# Fitting a helical minibinder to cytochrome-c peroxidase

A protein surface that mixes exposed backbone, hydrophobic side chains and charges poses an awkward problem. A binder gains from covering the greasy parts, but pays for each polar group it strips of water and leaves without a partner. This site on cytochrome-c peroxidase from Cystobacterineae set that problem for a 72-residue minibinder. Every structure and binding outcome described here came from computational prediction rather than experiment.

Target sequence: MKRNRLWLGVGLMSLGALSTSCSKEAPAPQAAPAPTAAAPAESAPAAAAPEPPPQMAYAKLVSFFRPSASQAAVAKKDTPERIALGRMLFFENRLSKNHDISCNSCHDLASFGVDGKATSDGHKGQKGSRNSPTVFHAAGHVAQFWDGRAATLEDQASGPMMNPAEMAMPSEKHVLATLNSIPQYVKAFKVAFPGDKKPVSVTNAARSIAAFERELLTTSRFDKYLAGDEQALSEQERRGLNIFASSGCTTCHNGPSVGGTSFQKLGLIEDYPTEDKGRYDVTQNEEDLHKFRVPTLRNVEKTGPWFHDGSVKELATAVRLMGKHQLGTTLSDSEVDDIVAFLKSLTGELPGPELLSPPELPPSTASTPKPDPT

Starting binder: MTIREKLAKKLEEHGMTFEQLEKKTEDGGPKGLYKFVEEHGFPKEVKNNDDYQEFFDLQQELFKPYKEKRRQ

The two are predicted to dock like this:
């Protein structure tokens, strides 16, 4: 006979839980003022595990999405010469006041196009109020920035160069003085923009950077699933996809980028505490208060911290908050875990080193403006 | 046609009135709308980014009564 009755004598474990150790708690701290952070510390207790939703047919599930490769059509007008110039400019620190910040500094291509910070460091370590979104799949977005204030990649690409809190170039003249001081850049602009009488320009720099950014696409295991290989996703990942679709996430997170094509209010069903007015700052329309571009979920496993302000530190927490604030639903722990597993299947293979490795940049000359740490 | 009119037309094809969707949405929130979208898809007349944006703006309107009930 096994002595499992010693285990039942562990009714002492419940008596041990009564243990007087609870009576030795530290003094209760004073209540803090209302927090200034937008993200809640803890959501409601997890509900009992609900019955799993009915399994959707494969054909219905895939109808919400498009392959990543369908995004390649947006790059059809780009030339190899503009892409090569754009790659150089993407890594070019001399396009910042102190020669210490490039596009890659905040959008690290080796790290899925992000820097892993809530907000990025600009000139003199200054920070903005918003998370730097990944540049991967940015070409597929309806607009650029969280509030959509730039309509195109070209419109976005020139903004950071002269923003005092970002790259802090003092003027367009300073940008042009830098580029014109380097003969190899002058040649590269002439080659990339044949027939342009003034090929070295901020406009053409932005066009070249945009051309390069349109090449920044990934393909994932989910694209194999969309192509008919159902085994490209694990059983858990397939359960997660079914929950994602049946819960209504696909209403906003659809298409080739699993998002990116619309604006929606953060707090659609339950208000989300934030001071960020979102798209209202662009349109001055009250209906746009707290609207943000619906982000791509491609590579989302790698592009934390999450939300527009980087305030959410765990992907599972982001999923719970989306359920609560956008759907009015308390997702169970198992539903969250399954959705997170699905989201990880959207992590793609990074492009090869010909695209992502820093290029050899041409040297400065005596006429190149000096770095200015002020 | 507005997105509201396009949605109403799609609802009629499936034997539902816009008022019935409004009531389901007021009572059940997103489940009313998203169950319909899950079962029937988007209206075929919704084809470009502006049409999708109008549809998402309509969602904000449809959910206001439900959202207000949750605050009470």
């Amino acid at each position: 006979m096994k002595r499992n009755r010693l285990w039942l004598g562990v009714g002492l474990m419940s008596l041990g839980a009564l243990s007087t150790s609870c009576s030795k708690e530290a003094p209760a701290p004073q209540a803090a003022p209302a927090p200034t952070a937008a993200a809640p510390a803890e959501s409601a207790p997890a509900a009992a595990a609900p019955e799993p939703p009915p399994q959707m047919a494969y054909a219905k599930l895939v109808s919400f999405f498009r392959p990543s490769a369908s995004q390649a059509a947006v790059a059809k007008k780009d030339t190899p010469e503009r892409i090569a110039l754009g790659r150089m400019l993407f890594f070019e620190n001399r396009l910042s006041k102190n020669h210490d910040i490039s596009c890659n500094s905040c959008h690290d291509l080796a790290s899925f196009g992000v820097d892993g910070k809530a907000t990025s460091d600009g000139h003199k370590g200054q920070k903005g109020s918003r998370n730097s979104p990944t540049v991967f799949h940015a070409a597929g977005h309806v607009a650029q920035f969280w509030d959509g204030r730039a309509a195109t990649l070209e419109d976005q690409a020139s903004g950071p160069m002269m923003n005092p809190a970002e790259m802090a170039m003092p003027s367009e003249k300073h940008v042009l003085a830098t580029l014109n001081s380097i003969p190899q850049y002058v040649k590269a602009f002439k080659v990339a923009f044949p027939g342009d009488k003034k090929p070295v320009s901020v406009t053409n720099a932005a066009r070249s950077i945009a051309a390069f950014e349109r090449e920044l696409l990934t393909t994932s295991r989910f694209d194999k699933y969309l192509a008919g290989d159902e085994q490209a996703l694990s059983e858990q990942e397939r359960r997660g996809l079914n929950i994602f679709a049946s819960s209504g996430c696909t209403t906003c997170h659809n298409g080739p980028s699993v998002g990116g094509t619309s604006f929606q209010k953060l707090g659609l069903i339950e208000d989300y505490p934030t001071e960020d007015k979102g798209r209202y700052d662009v349109t001055q329309n009250e209906e746009d208060l707290h609207k943000f571009r619906v982000p791509t979920l491609r590579n989302v496993e790698k592009t934390g911290p999450w939300f527009h302000d980087g305030s959410v530190k765990e992907l599972a927490t982001a999923v719970r908050l989306m359920g609560k604030h956008q759907l009015g639903t308390t997702l169970s722990d198992s539903e969250v875990d399954d959705i997170v597993a699905f989201l990880k299947s959207l992590t793609g293979e990074l492009p090869g080193p010909e695209l992502l490795s820093p290029p050899e940049l041409p040297p400065s000359t005596a006429s190149t403006p000096k770095p200015d740490p002020t | 046609m507005t997105i509201r009119e396009k949605l109403a037309k799609k609802l009629e094809e499936h034997g539902m009135t816009f008022e019935q969707l409004e009531k389901k949405t007021e009572d059940g929130g997103p489940k009313g709308l998203y169950k319909f979208v899950e079962e029937h898809g988007f209206p075929k007349e919704v084809k470009n980014n502006d049409d999708y944006q109008e549809f998402f703006d309509l969602q904000q309107e449809l959910f206001k009564p439900y959202k207000e009930k949750r605050r009470q």

Each variant was made from the best binder so far, called the template, and compared with it. All mutations were in the binder.

## The contact faces of helices 3 and 4

The first variant combined F63M and R71G in helix 4. Binder F63 had rested against the target's L268 and I269, while R71 formed a salt bridge with target D271. Predicted affinity fell, and the starting design remained the template. The variant could not be placed reliably, so lost aromatic packing and a lost charge pair were only possible explanations.

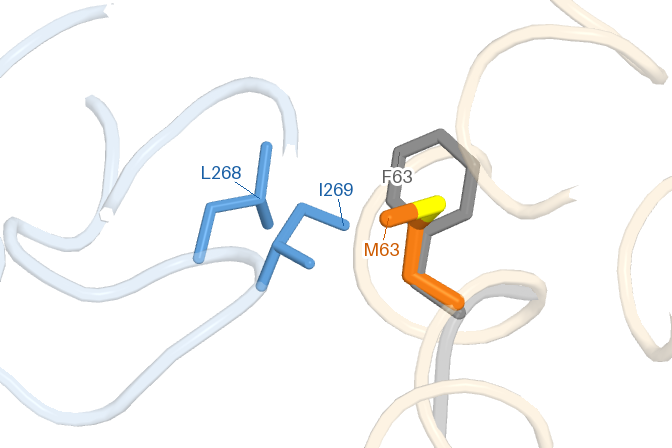
F63M is overlaid on the template's pose near target L268 and I269, with the old side chain gray, the new one orange and target residues blue. Each close-up shows one of several predicted models, with close polar atoms joined by dashes; the text goes by what most predictions agree on, which may be fewer bonds.

Next came E39W in helix 3 with Q60K in helix 4. E39 had no lasting contact, whereas Q60 lay against target K265 and hydrogen-bonded to the backbone of E287. The pair came out behind in the prediction, without a dependable pose. Target K265 might have repelled the new lysine, although the tryptophan could also have contributed.

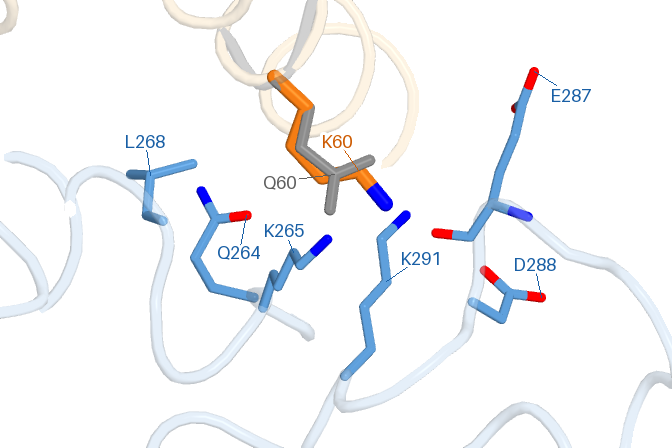
Q60K is superimposed on the template's pose near target K265, E287 and K291.

Q60D changed the same glutamine alone. It was predicted to weaken binding, and its contacts were uncertain. A negative charge near target K265 might seem attractive, but aspartate is shorter and less suited to a helix, and it may have sacrificed packing.

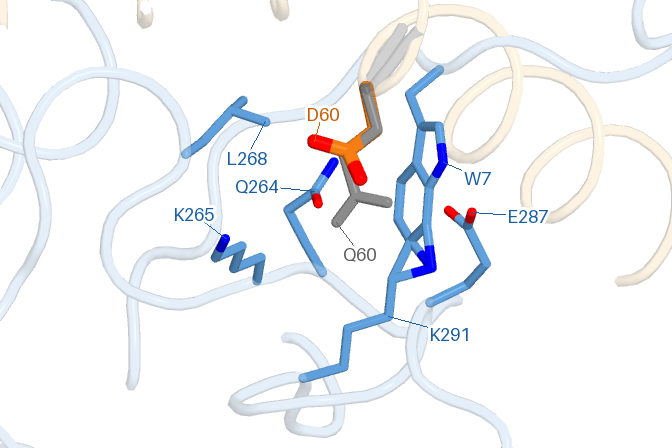
Q60D is shown with target Q264, K265, L268 and E287.

N49D and Q59M altered helix 4 where N49 touched target V142 and Q59 just grazed target T251, Q264 and L268. Predicted affinity was lower. With no trustworthy placement, the contacts offered no explanation.

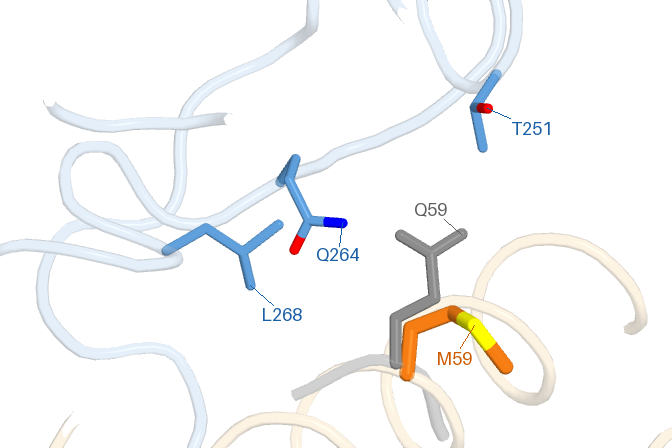
Q59M is laid onto the template's pose beside target T251, Q264 and L268.

Y34N replaced a helix 3 ring that covered target G248 and T251, while R70F replaced the salt-bridge partner of target E270. This variant came out behind in the prediction, leaving the template unchanged. Its binding geometry was unresolved, and losing either interaction could have been costly.

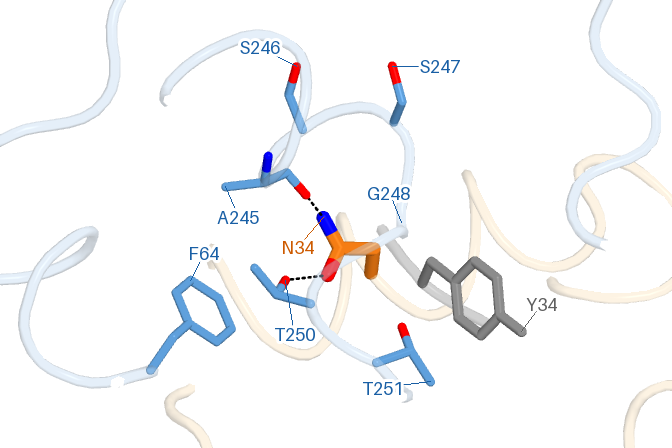
Y34N is shown with target S247, G248, T250 and T251.

## Around the target strand at F263 and Q264

F56N changed a helix 4 phenylalanine that pressed against target T251, C252 and S262. Predicted affinity rose sharply, and the variant became the template. N56 hydrogen-bonded to target S262 and the backbone of F263, and met Q264 through packing and a backbone hydrogen bond. Binder N49 also gained contact with target T261. The ring may have been too bulky for the helix to settle against this strand; the new hydrogen bonds were not necessarily the cause.

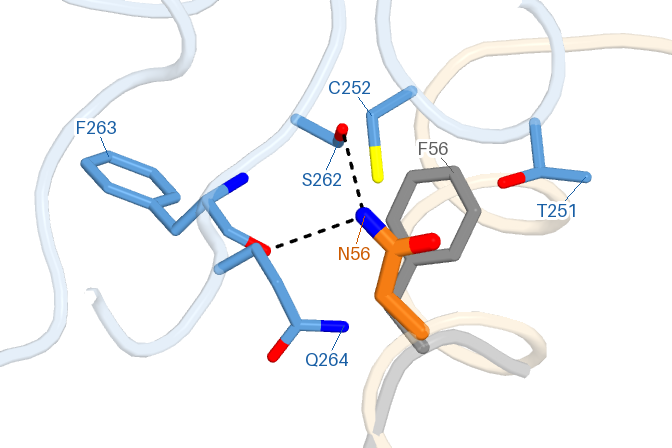
F56N is shown among target T251, C252, S262, F263 and Q264.

One helical turn away, Y52Q replaced a tyrosine that leaned on target N254. The mutation was predicted to strengthen binding greatly and was carried forward. Q52 hydrogen-bonded to target N254 and the backbone of T251, and packed against S262. A flexible amide probably satisfied these polar groups better than a rigid ring could.

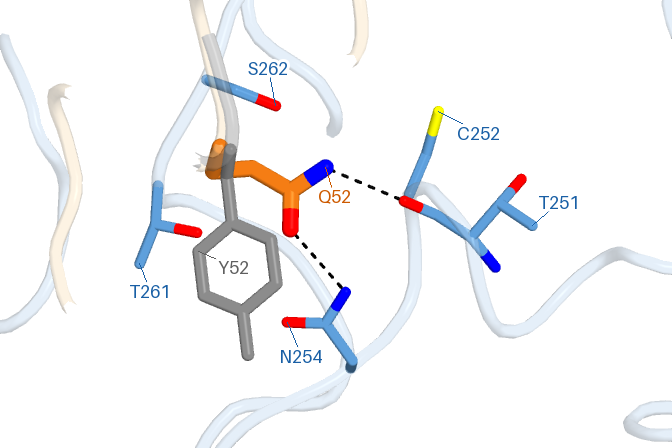
Y52Q is shown beside target T251, N254 and S262.

## Along the target from K265 to D271

Q60Y, F63W and K67W placed large aromatics along helix 4. All three original residues touched target L268; Q60 also reached target K265 and E287, F63 and K67 touched I269, and K67 bonded to D271 and the G267 backbone. Predicted affinity fell steeply, and no reliable pose emerged. Crowding was plausible, but could not be assigned to one mutation.

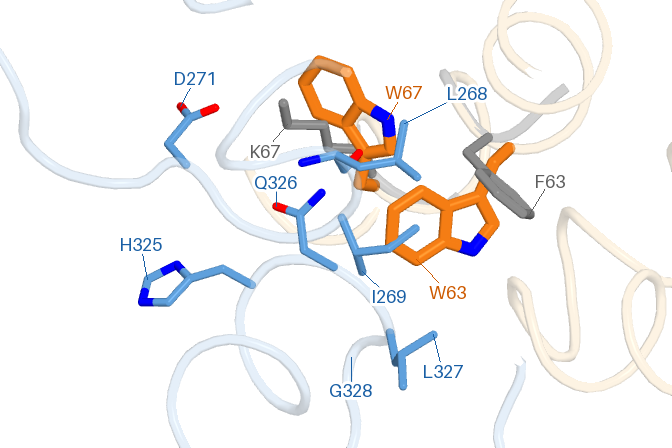
K67W and F63W are overlaid on the template's pose near target L268, I269, D271 and L327.

L11A, at a helix 1 position with no persistent target contact, was paired with Q60I, at the glutamine touching target K265, L268 and the E287 backbone. The variant came out ahead in the prediction, and both mutations entered the template. I60 gave up the hydrogen bond and packed against target Q264, K265 and L268, while A11 stayed out of the interface. Elsewhere, binder N49 lost contact with target V142, and N56 regained a backbone hydrogen bond to Q264 that had lapsed with Y52Q. Nonpolar packing at position 60 was a reasonable explanation, though neither mutation was tested alone.

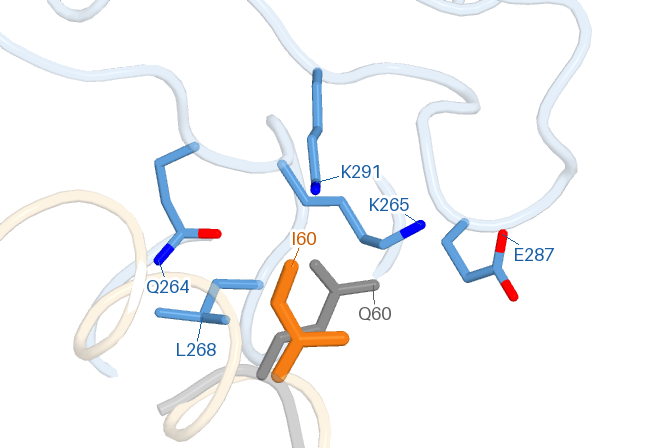
Q60I is shown with target Q264, K265, L268 and E287.

K67Y exchanged the lysine that lay across target L268 and I269, hydrogen-bonded to the G267 backbone and paired with D271. Predicted affinity was far lower. The binder adopted a different pose, with Y67 touching target I269 and L327 and bonding to the S247 backbone. This suggested that a long, positive side chain helped hold the original alignment.

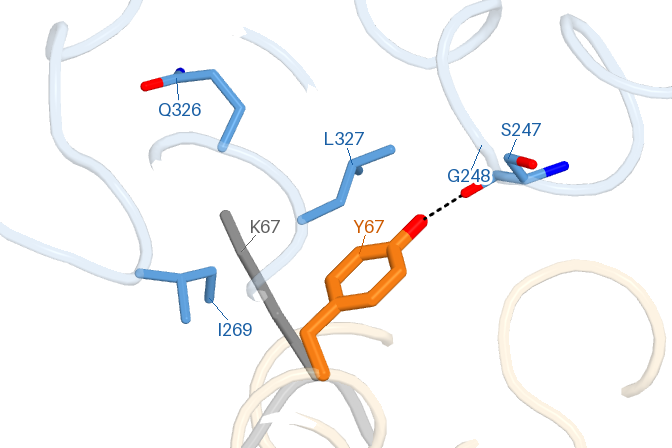
K67Y is shown near target S247, I269 and L327, with the template laid onto the variant's pose.

## Helix 3, the adjoining loop and helix 4

P43G, Q53V and R70N were introduced together. Loop residue P43 had only brushed target F64, Q53 packed against F263 and bonded to its backbone, and R70 touched target I269 and G328 while pairing with E270. The combination came out far behind in the prediction and had no well-defined placement. Lost polar contacts or a looser loop could each have mattered.

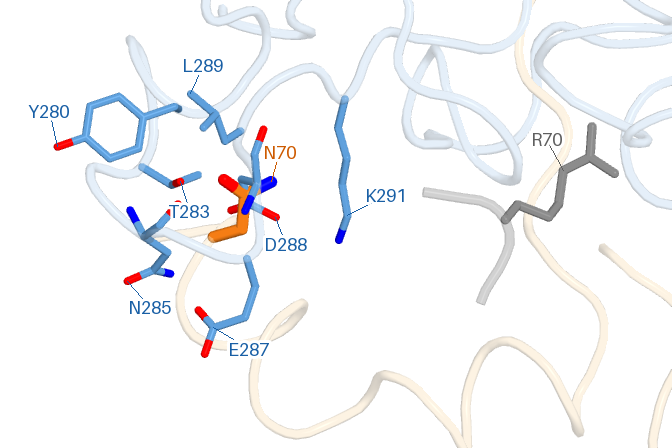
R70N is superimposed on the template's pose, with target Y280, E287, D288 and K291 drawn.

Another variant combined E38L in helix 3 with G41D and P43M in the loop. E38 had contacted target M56 and K60, G41 had no regular partner, and P43 skimmed target F64. Predicted affinity rose, and all three mutations were kept. L38 packed against target M56, F64 and S246, retaining a backbone hydrogen bond to K60. D41 formed a salt bridge with that lysine, and M43 covered target F64 and T251. Together they appeared to match a hydrophobic patch and its charged rim, although their separate contributions were unknown.

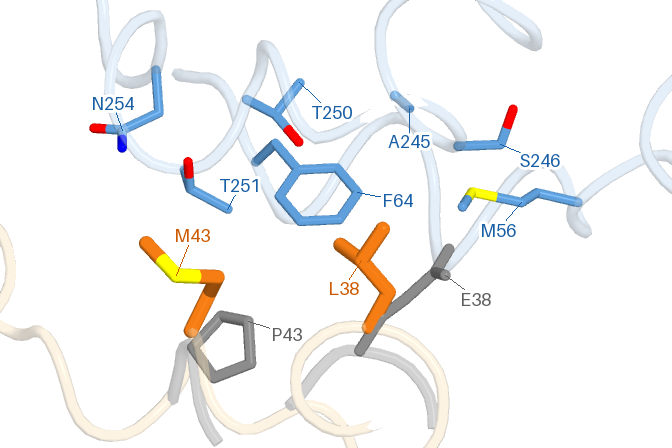
E38L and P43M are shown with target M56, F64, S246 and T251.

L38F then enlarged the leucine lying against target M56, F64 and S246. Predicted affinity was essentially unchanged, so the template kept leucine. F38 preserved those contacts and also reached target G248 and T251. Leucine perhaps already covered the useful part of the patch.

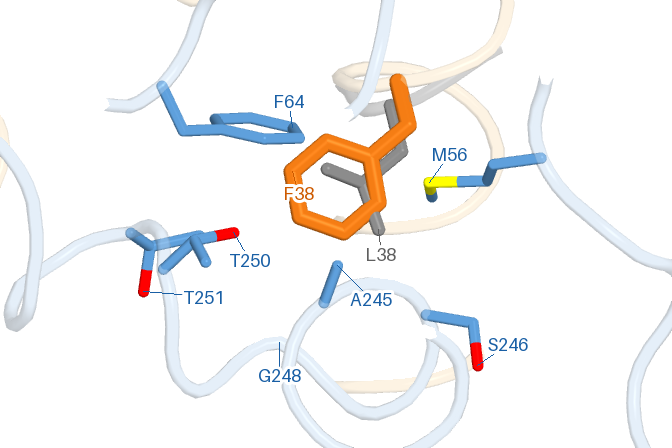
L38F is shown among target M56, F64, S246, G248 and T251.

## Side chains along helix 4

G32F, K67R and R71K came as a set. G32, in helix 3, had no stable target contact; K67 engaged target G267, L268 and I269, and both K67 and R71 paired with D271. The variant came out about level in the prediction and was not retained. R67 kept the salt bridge and bonded to the target backbone from G267 to I269, but sat near the like charge of K265. Neither F32 nor K71 held a contact. Gains and losses may have cancelled, or a positive charge at position 67 may have sufficed.

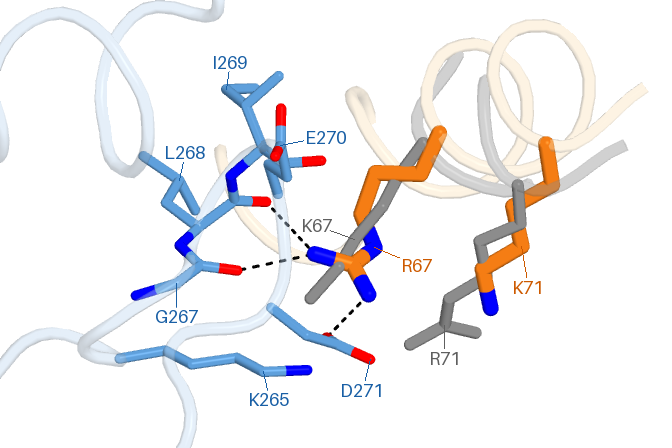
K67R and R71K are shown with target K265, G267, L268, I269 and D271.

F63W, now alone, enlarged the ring resting on target L268 and I269. It was predicted to weaken binding severely. W63 touched the same residues, and binder R70 lost its packing against I269. These small differences did not explain so large a drop, though the bigger ring may have fitted poorly.

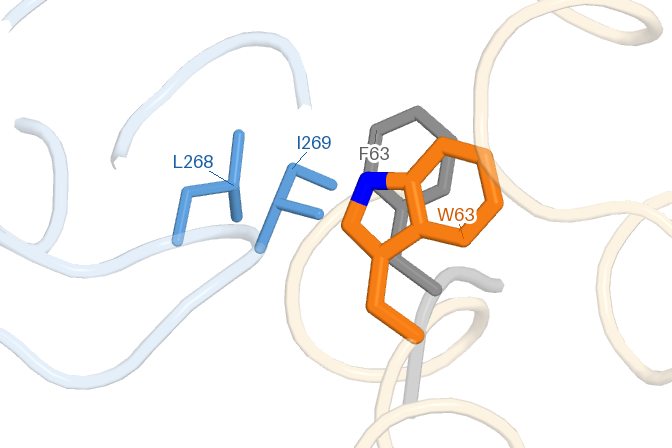
F63W is shown against target L268 and I269.

N56L replaced the asparagine that bonded to target S262 and the F263 backbone and lay against Q264. Predicted affinity held about steady, and asparagine stayed. L56 packed against target C252, S262 and Q264 and kept the backbone hydrogen bond to Q264. Because leucine has no side-chain hydrogen bonds, the earlier gain from F56N probably owed more to size and shape than to polarity.

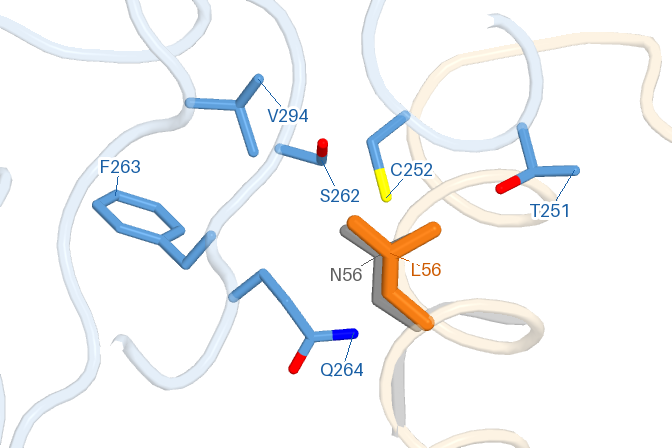
N56L is shown among target C252, S262, F263 and Q264.

## The whole interface

The best design carried L11A, E38L, G41D, P43M, Y52Q, F56N and Q60I. Its predicted affinity was far higher than that of the start, and its interface was modelled with confidence.

Final binder: MTIREKLAKKAEEHGMTFEQLEKKTEDGGPKGLYKFVLEHDFMKEVKNNDDQQEFNDLQIELFKPYKEKRRQ

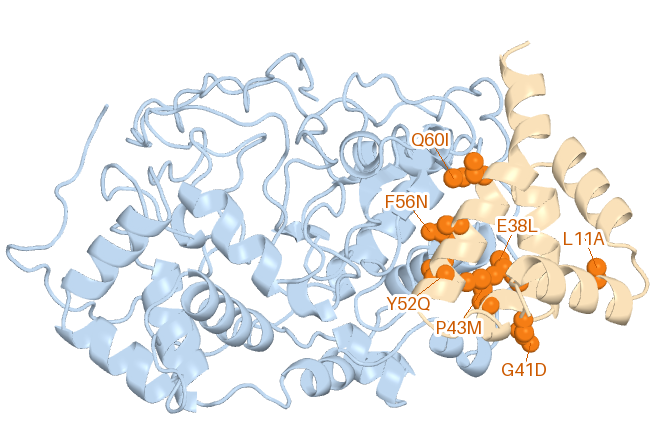
The final complex is shown with the target pale blue, the binder pale orange and side chains that differ from the start as orange spheres.

Helix 4 carried most of the interface. Near target S262 to Q264, the predictions favored moderately sized side chains over aromatics: glutamine at binder position 52, and asparagine or leucine at 56. Isoleucine at 60 was favored in the company of L11A. Farther along, they favored phenylalanine at 63 over target L268 and I269, and a long, positive residue at 67 facing D271. On helix 3 and the loop, they favored, as a group, hydrophobic residues at 38 and 43 around target F64 and an acid at 41 beside K60.

Binder Y34, Q53, D57, R70 and R71 supplied further packing, hydrogen bonding and salt bridges, although none was tested alone. The clearest choices to avoid, according to the predictions, were tyrosine at 52, phenylalanine at 56, aspartate at 60, tryptophan at 63 and tyrosine at 67.